A nanobody against a phage tail assembly chaperone

The target was a phage tail assembly chaperone protein (E, or 41 or 14) from Thermoactinomycetaceae, possibly a single domain of it. Its site combined helices bearing hydrophobic and acidic side chains with adjoining loops. All structures and binding outcomes described here were predicted by computation, and none was measured in a laboratory.

Target sequence: MANKQRGYVEVTLDRRRRLKFDLNALSELEGALGKPVTQLNDSTVGMQELRAMVWAGLLHEDPGLTLRDTGEIIELERIEAITEKVTEALLAAFPQGEGKNGKGGPTGTGRKPSASPSGRSA

Starting nanobody (VHH): DVQLVESGGGLVQPGGSLRLSCAASGRTVSGDTMGWFRQAPGKEREFVVAISSSGNTKDAVSLEGRFTISRDNAKNTVYLQINSLRPEDTAVYYCASTWSLFSFTWDKDHLYQYWGQGTLVTVSS

Backbone model:
Amino acid sequence: MANKQRGYVEVTLDRRRRLKFDLNALSELEGALGKPVTQLNDSTVGMQELRAMVWAGLLHEDPGLTLRDTGEIIELERIEAITEKVTEALLAAFPQGEGKNGKGGPTGTGRKPSASPSGRSA
Amino acid sequence: DVQLVESGGGLVQPGGSLRLSCAASGRTVSGDTMGWFRQAPGKEREFVVAISSSGNTKDAVSLEGRFTISRDNAKNTVYLQINSLRPEDTAVYYCASTWSLFSFTWDKDHLYQYWGQGTLVTVSS
């Protein structure tokens, strides 16, 4: 889960990098996709969209990065992990009901079985 | 404020069936991926099934297809049909939503943004 205070999600590519989606990143992403991000769905996303998402998320630390450069640092063996991280970063860019207005999810005792301090790594 | 409210839980006999509902308010969920998770006493929360905005589904292989998700966007509601109930299906069932686009992320509970409070299903042994 993204840390709102830090505003980024770490991902392992050619090195450990940070994904962040501010308005500029989302604007660049929409430019690369040729359509609003809100029009994406599971039937229309593929590798081209994934590369654009990773690329846009890296621009804050690497503004000269190109889509081709991004494609070269995405290892296919790690594609599922990279996709999870970029998805996490994108979701963090949109306001959520973090105030528990939906009566937040499972009660998972204070002692989650994964026992992680940040609650998310096993 | 966004709210997901599960209903339809209760006590059922083994071999029976149950239909759970998840009514959403405060946002239209027709563009979301909706998922069901469950947590049995003393166990970690586990993924049950999800349905995307396009109608594609993903289910947990270990549940052998006994759990079917559907959605009614006009009612802003998602359903879980549970068939051939077994005592090990006893759990609190949670509805959740995410804007996650890739199906292999749909079983990742940390990517779900809104959660209901759950409805208890008890299967008598």

Residues were numbered sequentially along each chain, not by an antibody scheme. At the start, Ser52, Ser54 and Asn56 in the binder's CDR2 loop hydrogen-bonded to target Asp42, while CDR3 supplied most of the other contacts. Each candidate was made from the best design so far, and its substitutions were kept only where stated.

The first candidate, L101G with F102Y in CDR3, scored far below the starting design. Binder Leu101 had rested against target Leu40, Asn41 and Val45, and binder Phe102 against target Val45, Leu50, Met53 and Thr83. No reliable pose emerged afterward. Removing a side chain and bringing a hydroxyl into a largely nonpolar patch could each have contributed.

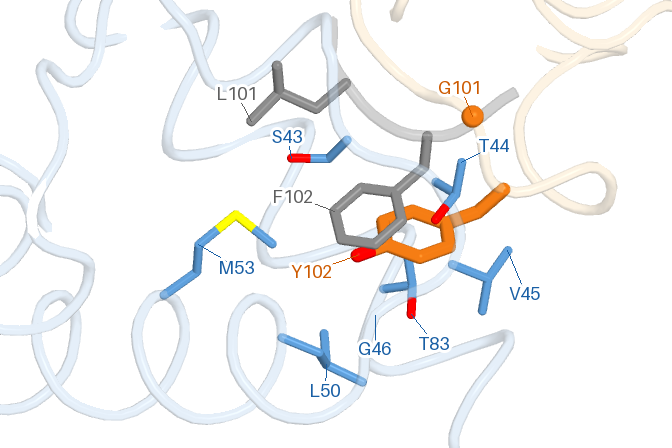
L101G and F102Y near target Val45, Leu50, Met53 and Thr83, with old side chains gray, new ones orange and target residues blue. Here and below, any dashes link polar atoms that lie close in one sampled model; the text counts only contacts that most of the models share.

F104D with Q113L, both in CDR3, was predicted to be neutral. Binder Phe104 had lain against target Glu80 and Thr83, whereas aspartate put a like charge beside Glu80. Binder position 113 only grazed the target before and after. The pose moved and brought binder Thr105 against target Thr87, which may have offset some repulsion.

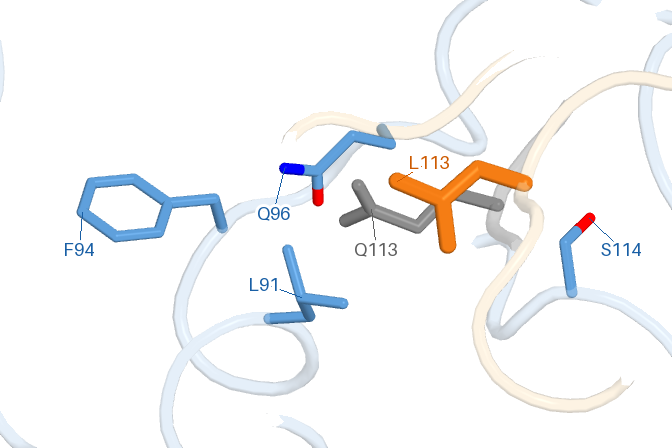
Q113L with target Leu91, Phe94 and Gln96.

The candidate carrying S54A in CDR2 and F102L in CDR3 was expected to be a much weaker binder. Alanine could not keep the serine's hydrogen bond to target Asp42. Leucine still met target Val45 and Thr83 but fell short of Leu50 and Met53. A polar anchor and hydrophobic coverage were thus lost together, and their costs could not be separated.

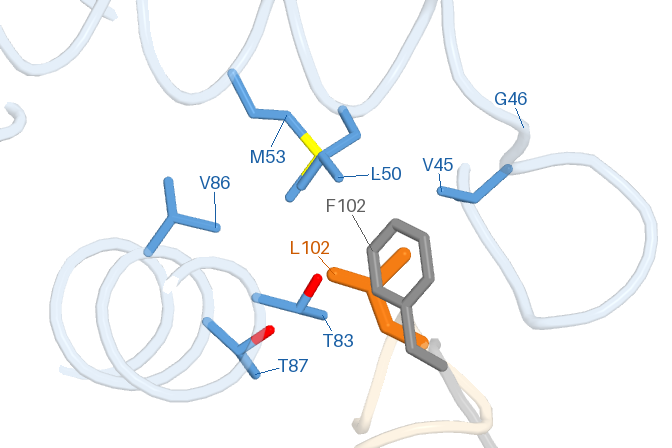
F102L with target Val45, Leu50, Met53 and Thr83.

Combining T98Y and Q113M in CDR3 gave a candidate that was inferior by the score. Both positions had been marginal to the interface; now the tyrosine lay against target Leu91 and the methionine against target Gln96 and Lys103. Binder Ser52 lost its packing with target Asp42 as the pose adjusted, but the contacts, mostly gains, did not readily explain the result.

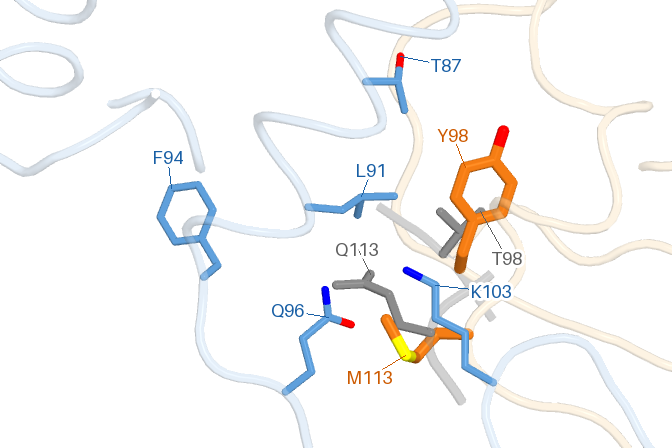
T98Y and Q113M with target Leu91, Gln96 and Lys103.

L111V with Y114K, late in CDR3, was predicted to be strongly deleterious. Binder Leu111 had covered target Glu88 and Leu91, while binder Tyr114 had lain along target Gln96 and Gly97, hydrogen-bonding to the latter's backbone. Neither the shorter valine nor the flexible, charged lysine held a lasting contact, so either loss might have been responsible.

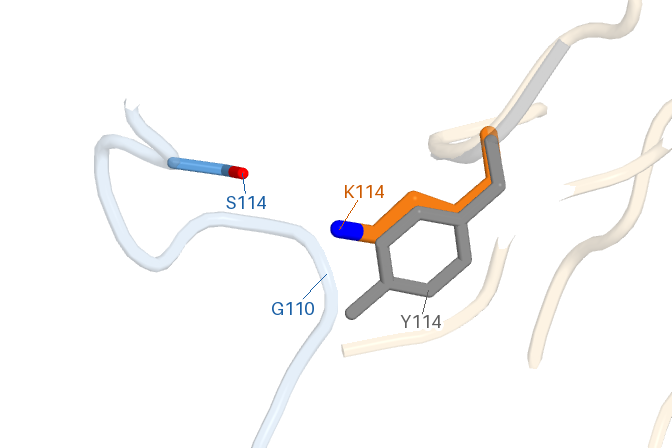
Y114K near target Gly110 and Ser114, with the old binder laid onto the new pose.

The candidate with F102P and W106Y in CDR3 was predicted to bind far more weakly. Proline reached target Val45 and Thr83 but not Leu50 or Met53, and neighboring binder Leu101 came away from target Leu40, Asn41 and Val45. The tyrosine kept the tryptophan's packing against target Asp42 and added a hydrogen bond. The contacts therefore suggested proline as the likelier cause.

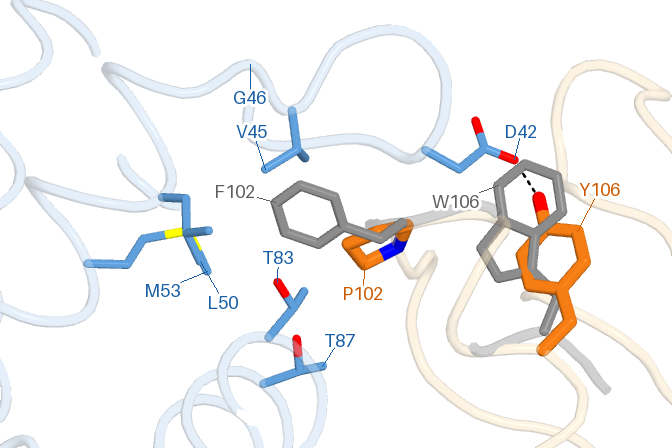
F102P and W106Y with target Asp42, Val45, Leu50 and Met53.

F102M with Y114W, also in CDR3, scored below the starting design. Methionine preserved packing with target Val45, Leu50 and Thr83 but missed Met53. Tryptophan stayed against target Gly97, without the tyrosine's backbone hydrogen bond or its contact with Gln96. Even these conservative exchanges appeared to fit less completely.

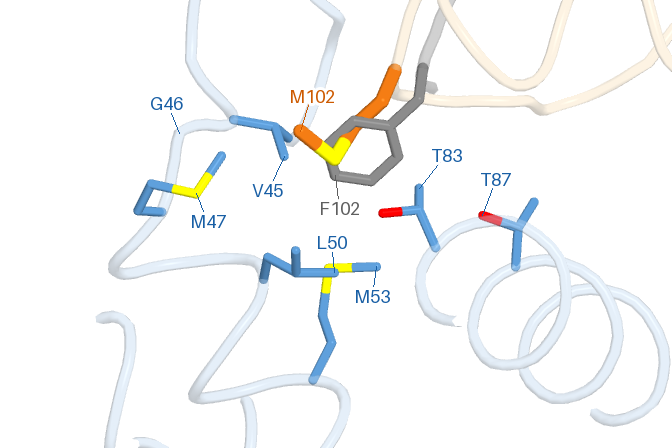
F102M with target Val45, Leu50, Met53 and Thr83.

L101P with S103T in CDR3 scored above the starting design and became the best design so far. Proline retained the leucine's contacts with target Leu40, Asn41 and Val45, and threonine brushed target Asp42 where serine had made no stable contact. In the adjusted pose, binder Trp99 also reached target Leu90. Proline restricts the backbone and may have steadied the loop in a useful shape, although neither substitution was tested alone.

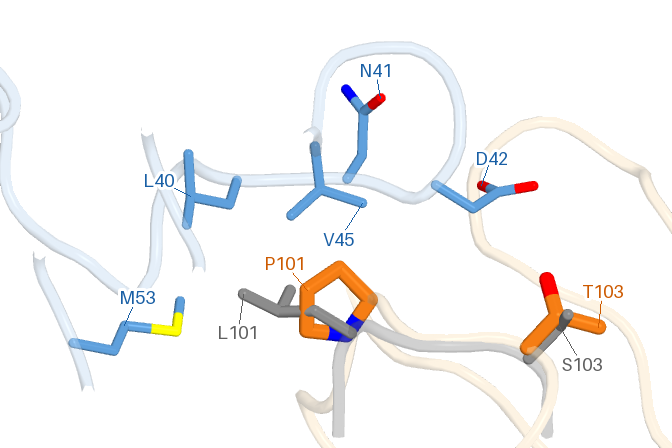
L101P and S103T with target Leu40, Asn41, Asp42 and Val45.

Adding W106Y and D109E in CDR3 was predicted to be beneficial, and both were carried forward. Where tryptophan had only leaned on target Asp42, tyrosine also formed a hydrogen bond, its hydroxyl being a natural donor to a carboxylate. Binder position 109 had no persistent partner in either form. Elsewhere, binder Asn56 settled against target Asp42, and binder Trp99 and Gln113 gained hydrogen bonds to the target backbone at Thr38 and Leu91, respectively. Tyrosine offered the more direct explanation, though it was not isolated.

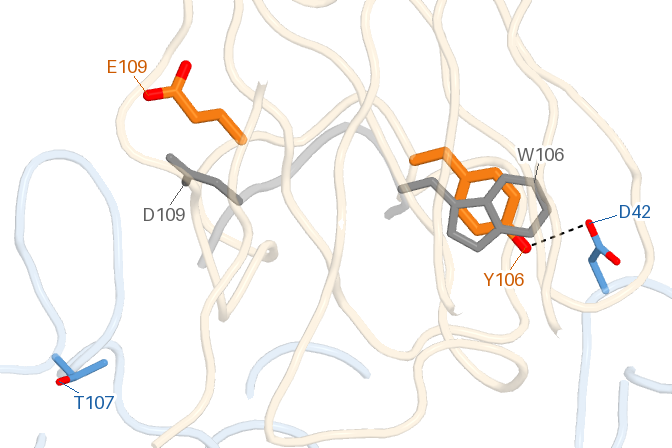
W106Y and D109E with target Asp42 and Thr107.

S53L in CDR2 with F104R in CDR3 was far inferior to the best design so far by the score. Leucine pressed against target Asn41, which serine had only skimmed, and arginine lay against target Glu80 and Thr83 as phenylalanine had, forming no salt bridge. Hydrogen bonds from binder Ser54 to target Ser43 and from binder Trp99 to the target Thr38 backbone disappeared. The shift in pose may have cost more than the local packing gained.

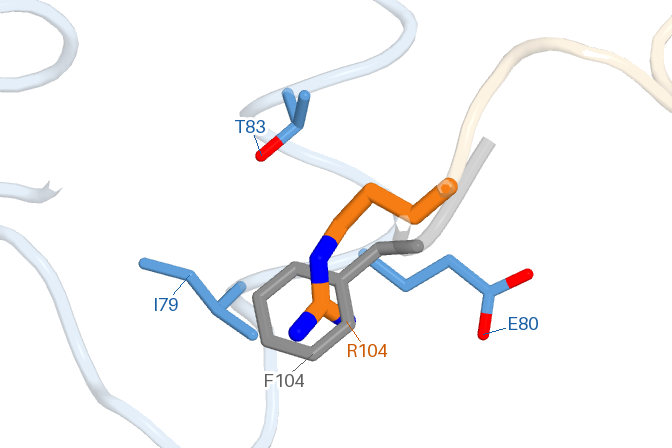
F104R with target Ile79, Glu80 and Thr83.

The single CDR3 substitution T105P was predicted to be strongly deleterious. Threonine had made only glancing contact with target Thr83, Glu84 and Thr87, and proline sat more closely against Glu84. However, binder Asp107 moved near the like charge of target Glu80, binder Trp99 left target Val37, and CDR2 lost contacts with target Asp42 and Ser43. Here a constrained backbone probably distorted the loop.

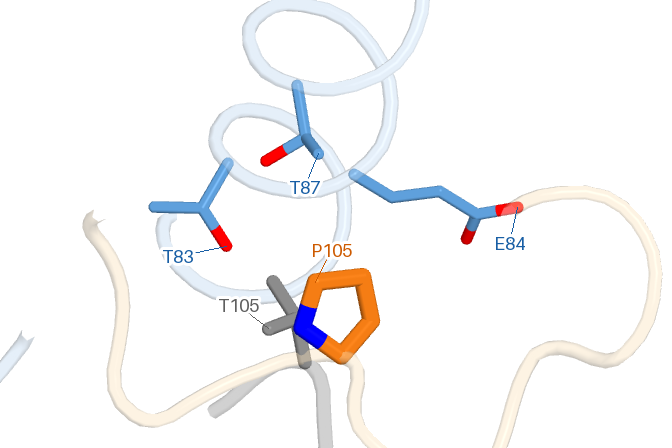
T105P with target Thr83, Glu84 and Thr87.

With L111A alone, the nanobody was expected to be a much weaker binder. This CDR3 leucine had spanned Thr87, Glu88 and Leu91 on a target helix, and with alanine the binder could not be placed reliably. A methyl group was presumably too small to cover that surface, in keeping with the earlier loss of contact by valine.

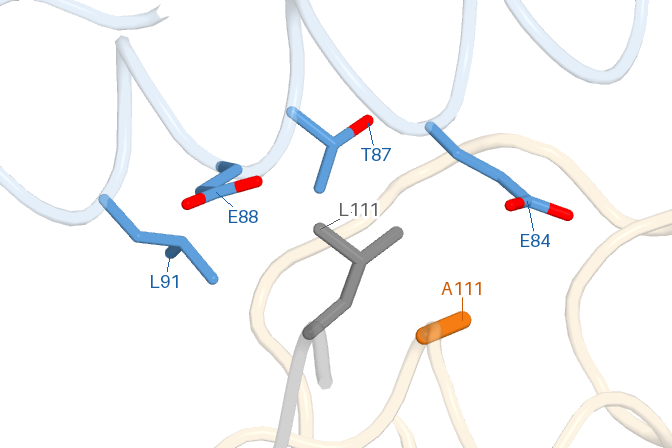
L111A with target Thr87, Glu88 and Leu91.

S54Y in CDR2 with L111Y in CDR3 scored far below the best design so far. Binder Ser54 had hydrogen-bonded to target Asp42 and Ser43, and binder Leu111 had fitted against the target helix around Glu88. The candidate yielded no dependable pose. Bulky rings might have crowded either location, but no contacts were available to confirm this.

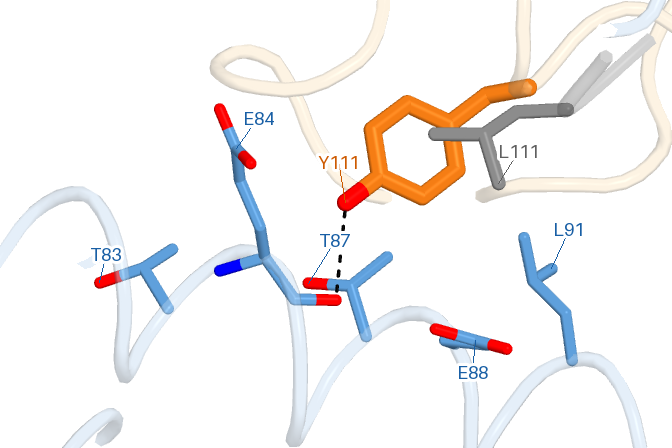
L111Y with target Glu84, Thr87, Glu88 and Leu91.

The candidate bearing only F104N in CDR3 was predicted to bind more tightly and became the best design so far. Phenylalanine had simply rested on target Glu80 and Thr83. Asparagine stayed against Glu80 and hydrogen-bonded to its backbone and to Thr83. Binder Lys108 gained a salt bridge with target Glu84, and binder Thr105 moved against that glutamate as binder His110 withdrew. A neutral amide apparently suited this polar stretch of helix better than a nonpolar ring.

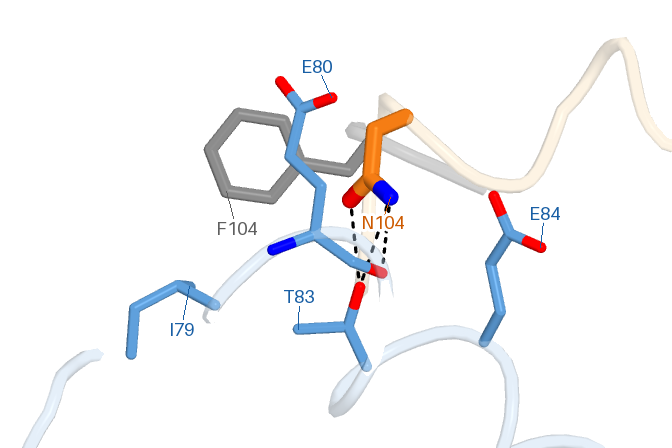
F104N with target Glu80, Thr83 and Glu84.

P101V with F102G in CDR3 was far inferior by the score. Valine kept the proline's contact with target Val45 and reached Met53, but gave up Leu40 and Asn41. Glycine retained nothing of the phenylalanine's fit among target Val45, Leu50, Met53, Thr83 and Val86. Vacating that hydrophobic patch was a plausible cause, perhaps compounded by a looser backbone.

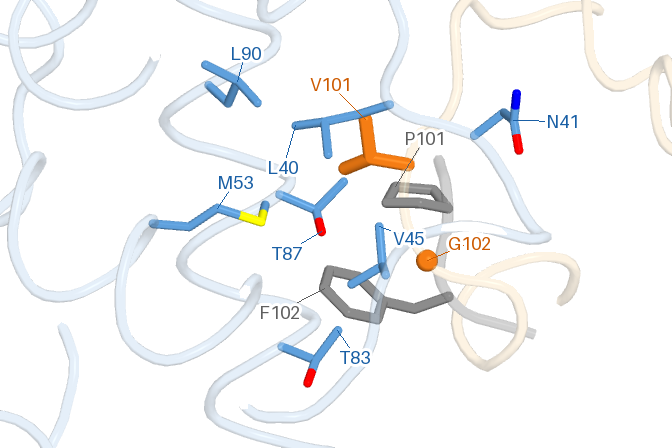
P101V and F102G with target Leu40, Val45, Met53 and Thr83.

S100T with N104D in CDR3 was predicted to be neutral and was not kept. Serine and threonine alike only brushed target Thr87. Aspartate preserved the hydrogen bond to target Thr83 but lost that to the Glu80 backbone and brought a like charge near Glu80. The salt bridge from binder Lys108 also vanished. New hydrogen bonds from binder Trp99 and the backbone of binder Pro101, to the target backbone at Leu40 and Asp42, may have compensated.

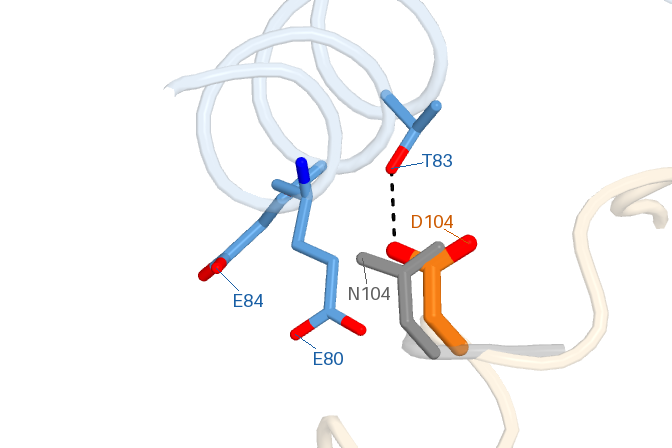
N104D with target Glu80, Thr83 and Glu84.

The candidate with P101Y and Y106S in CDR3 was predicted to bind much more weakly. The new tyrosine met target Leu40, Asn41 and Val45 as proline had, but the short serine lost the packing and hydrogen bond to target Asp42. Binder Ser54 and Asn56 also gave up contacts with target Ser43 and Asp42, suggesting a poorer hold on that whole target loop.

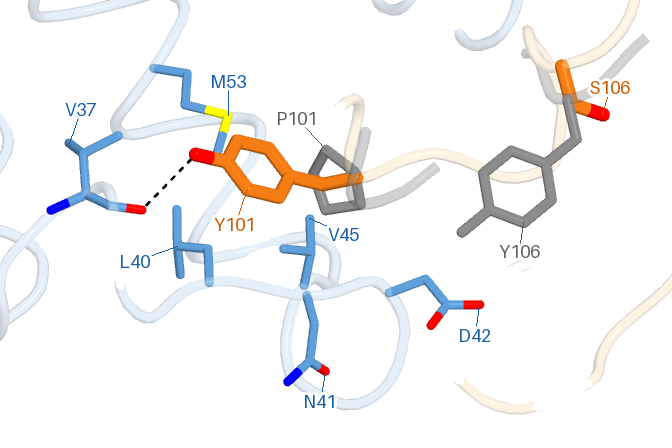
P101Y and Y106S with target Leu40, Asn41, Asp42 and Val45.

P101L with Y106W, restoring the original CDR3 residues at these positions, scored far below the best design so far. Leucine touched target Leu40 and Asn41 but no longer Val45, and tryptophan lay against target Asp42 without a hydrogen bond. Binder Trp99 lost packing with target Thr38 and Leu90. Because binder Thr103 and Glu109 remained, the result supported the value of binder Pro101 and Tyr106 as a pair, without dividing the credit.

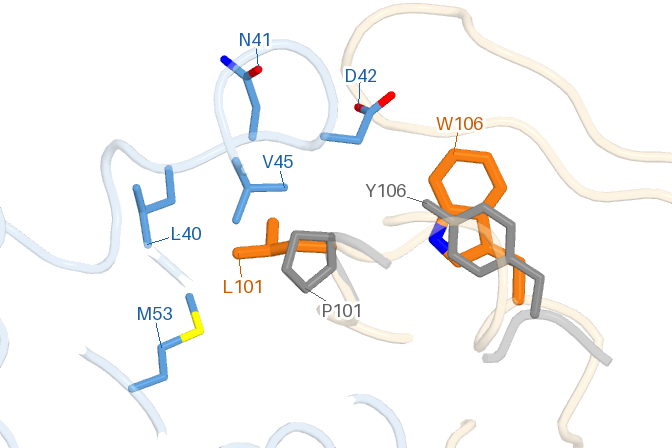
P101L and Y106W with target Leu40, Asn41, Asp42 and Val45.

The best design overall carried L101P, S103T, F104N, W106Y and D109E. It was expected to be a much stronger binder than the starting nanobody, and its interface was modelled with confidence.

Final sequence: DVQLVESGGGLVQPGGSLRLSCAASGRTVSGDTMGWFRQAPGKEREFVVAISSSGNTKDAVSLEGRFTISRDNAKNTVYLQINSLRPEDTAVYYCASTWSPFTNTYDKEHLYQYWGQGTLVTVSS

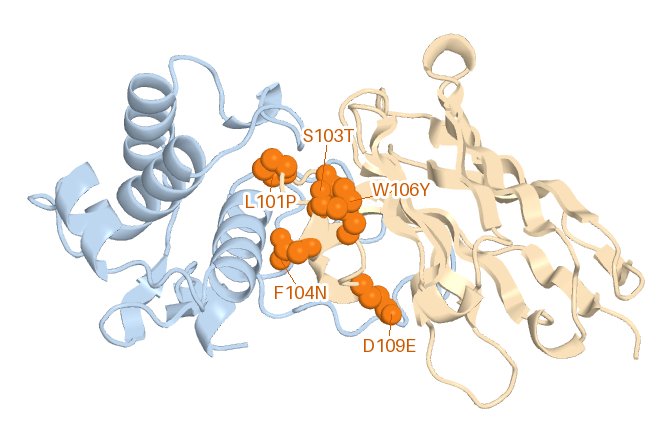
The whole final complex, with the target pale blue, the binder pale orange and the side chains that differ from the start as orange spheres.

The predictions favored a binder with a hydrophobic center and hydrogen-bonding edges. At the center, binder Trp99 covered target Val37, Thr38, Leu90, Leu91 and Phe94, the ring of binder Phe102 reached target Val45, Leu50, Met53 and Val86, and binder Leu111 lay on target Glu88 and Leu91. Binder Pro101 fitted the target loop at Leu40, Asn41 and Val45. At one edge, target Asp42 was best served by neutral donors: binder Ser52, Ser54, Asn56 and Tyr106. At the other, the predictions preferred an amide at binder position 104 for target Glu80 and Thr83, with binder Lys108 paired to target Glu84.

The predictions disfavored shortening binder Leu111 and placing proline at binder position 105. Every candidate that replaced binder Phe102 or Ser54 also fared worse, though always alongside another substitution. Added local packing was no guarantee of improvement, particularly when it came with lost contacts around target Asp42 or binder Trp99.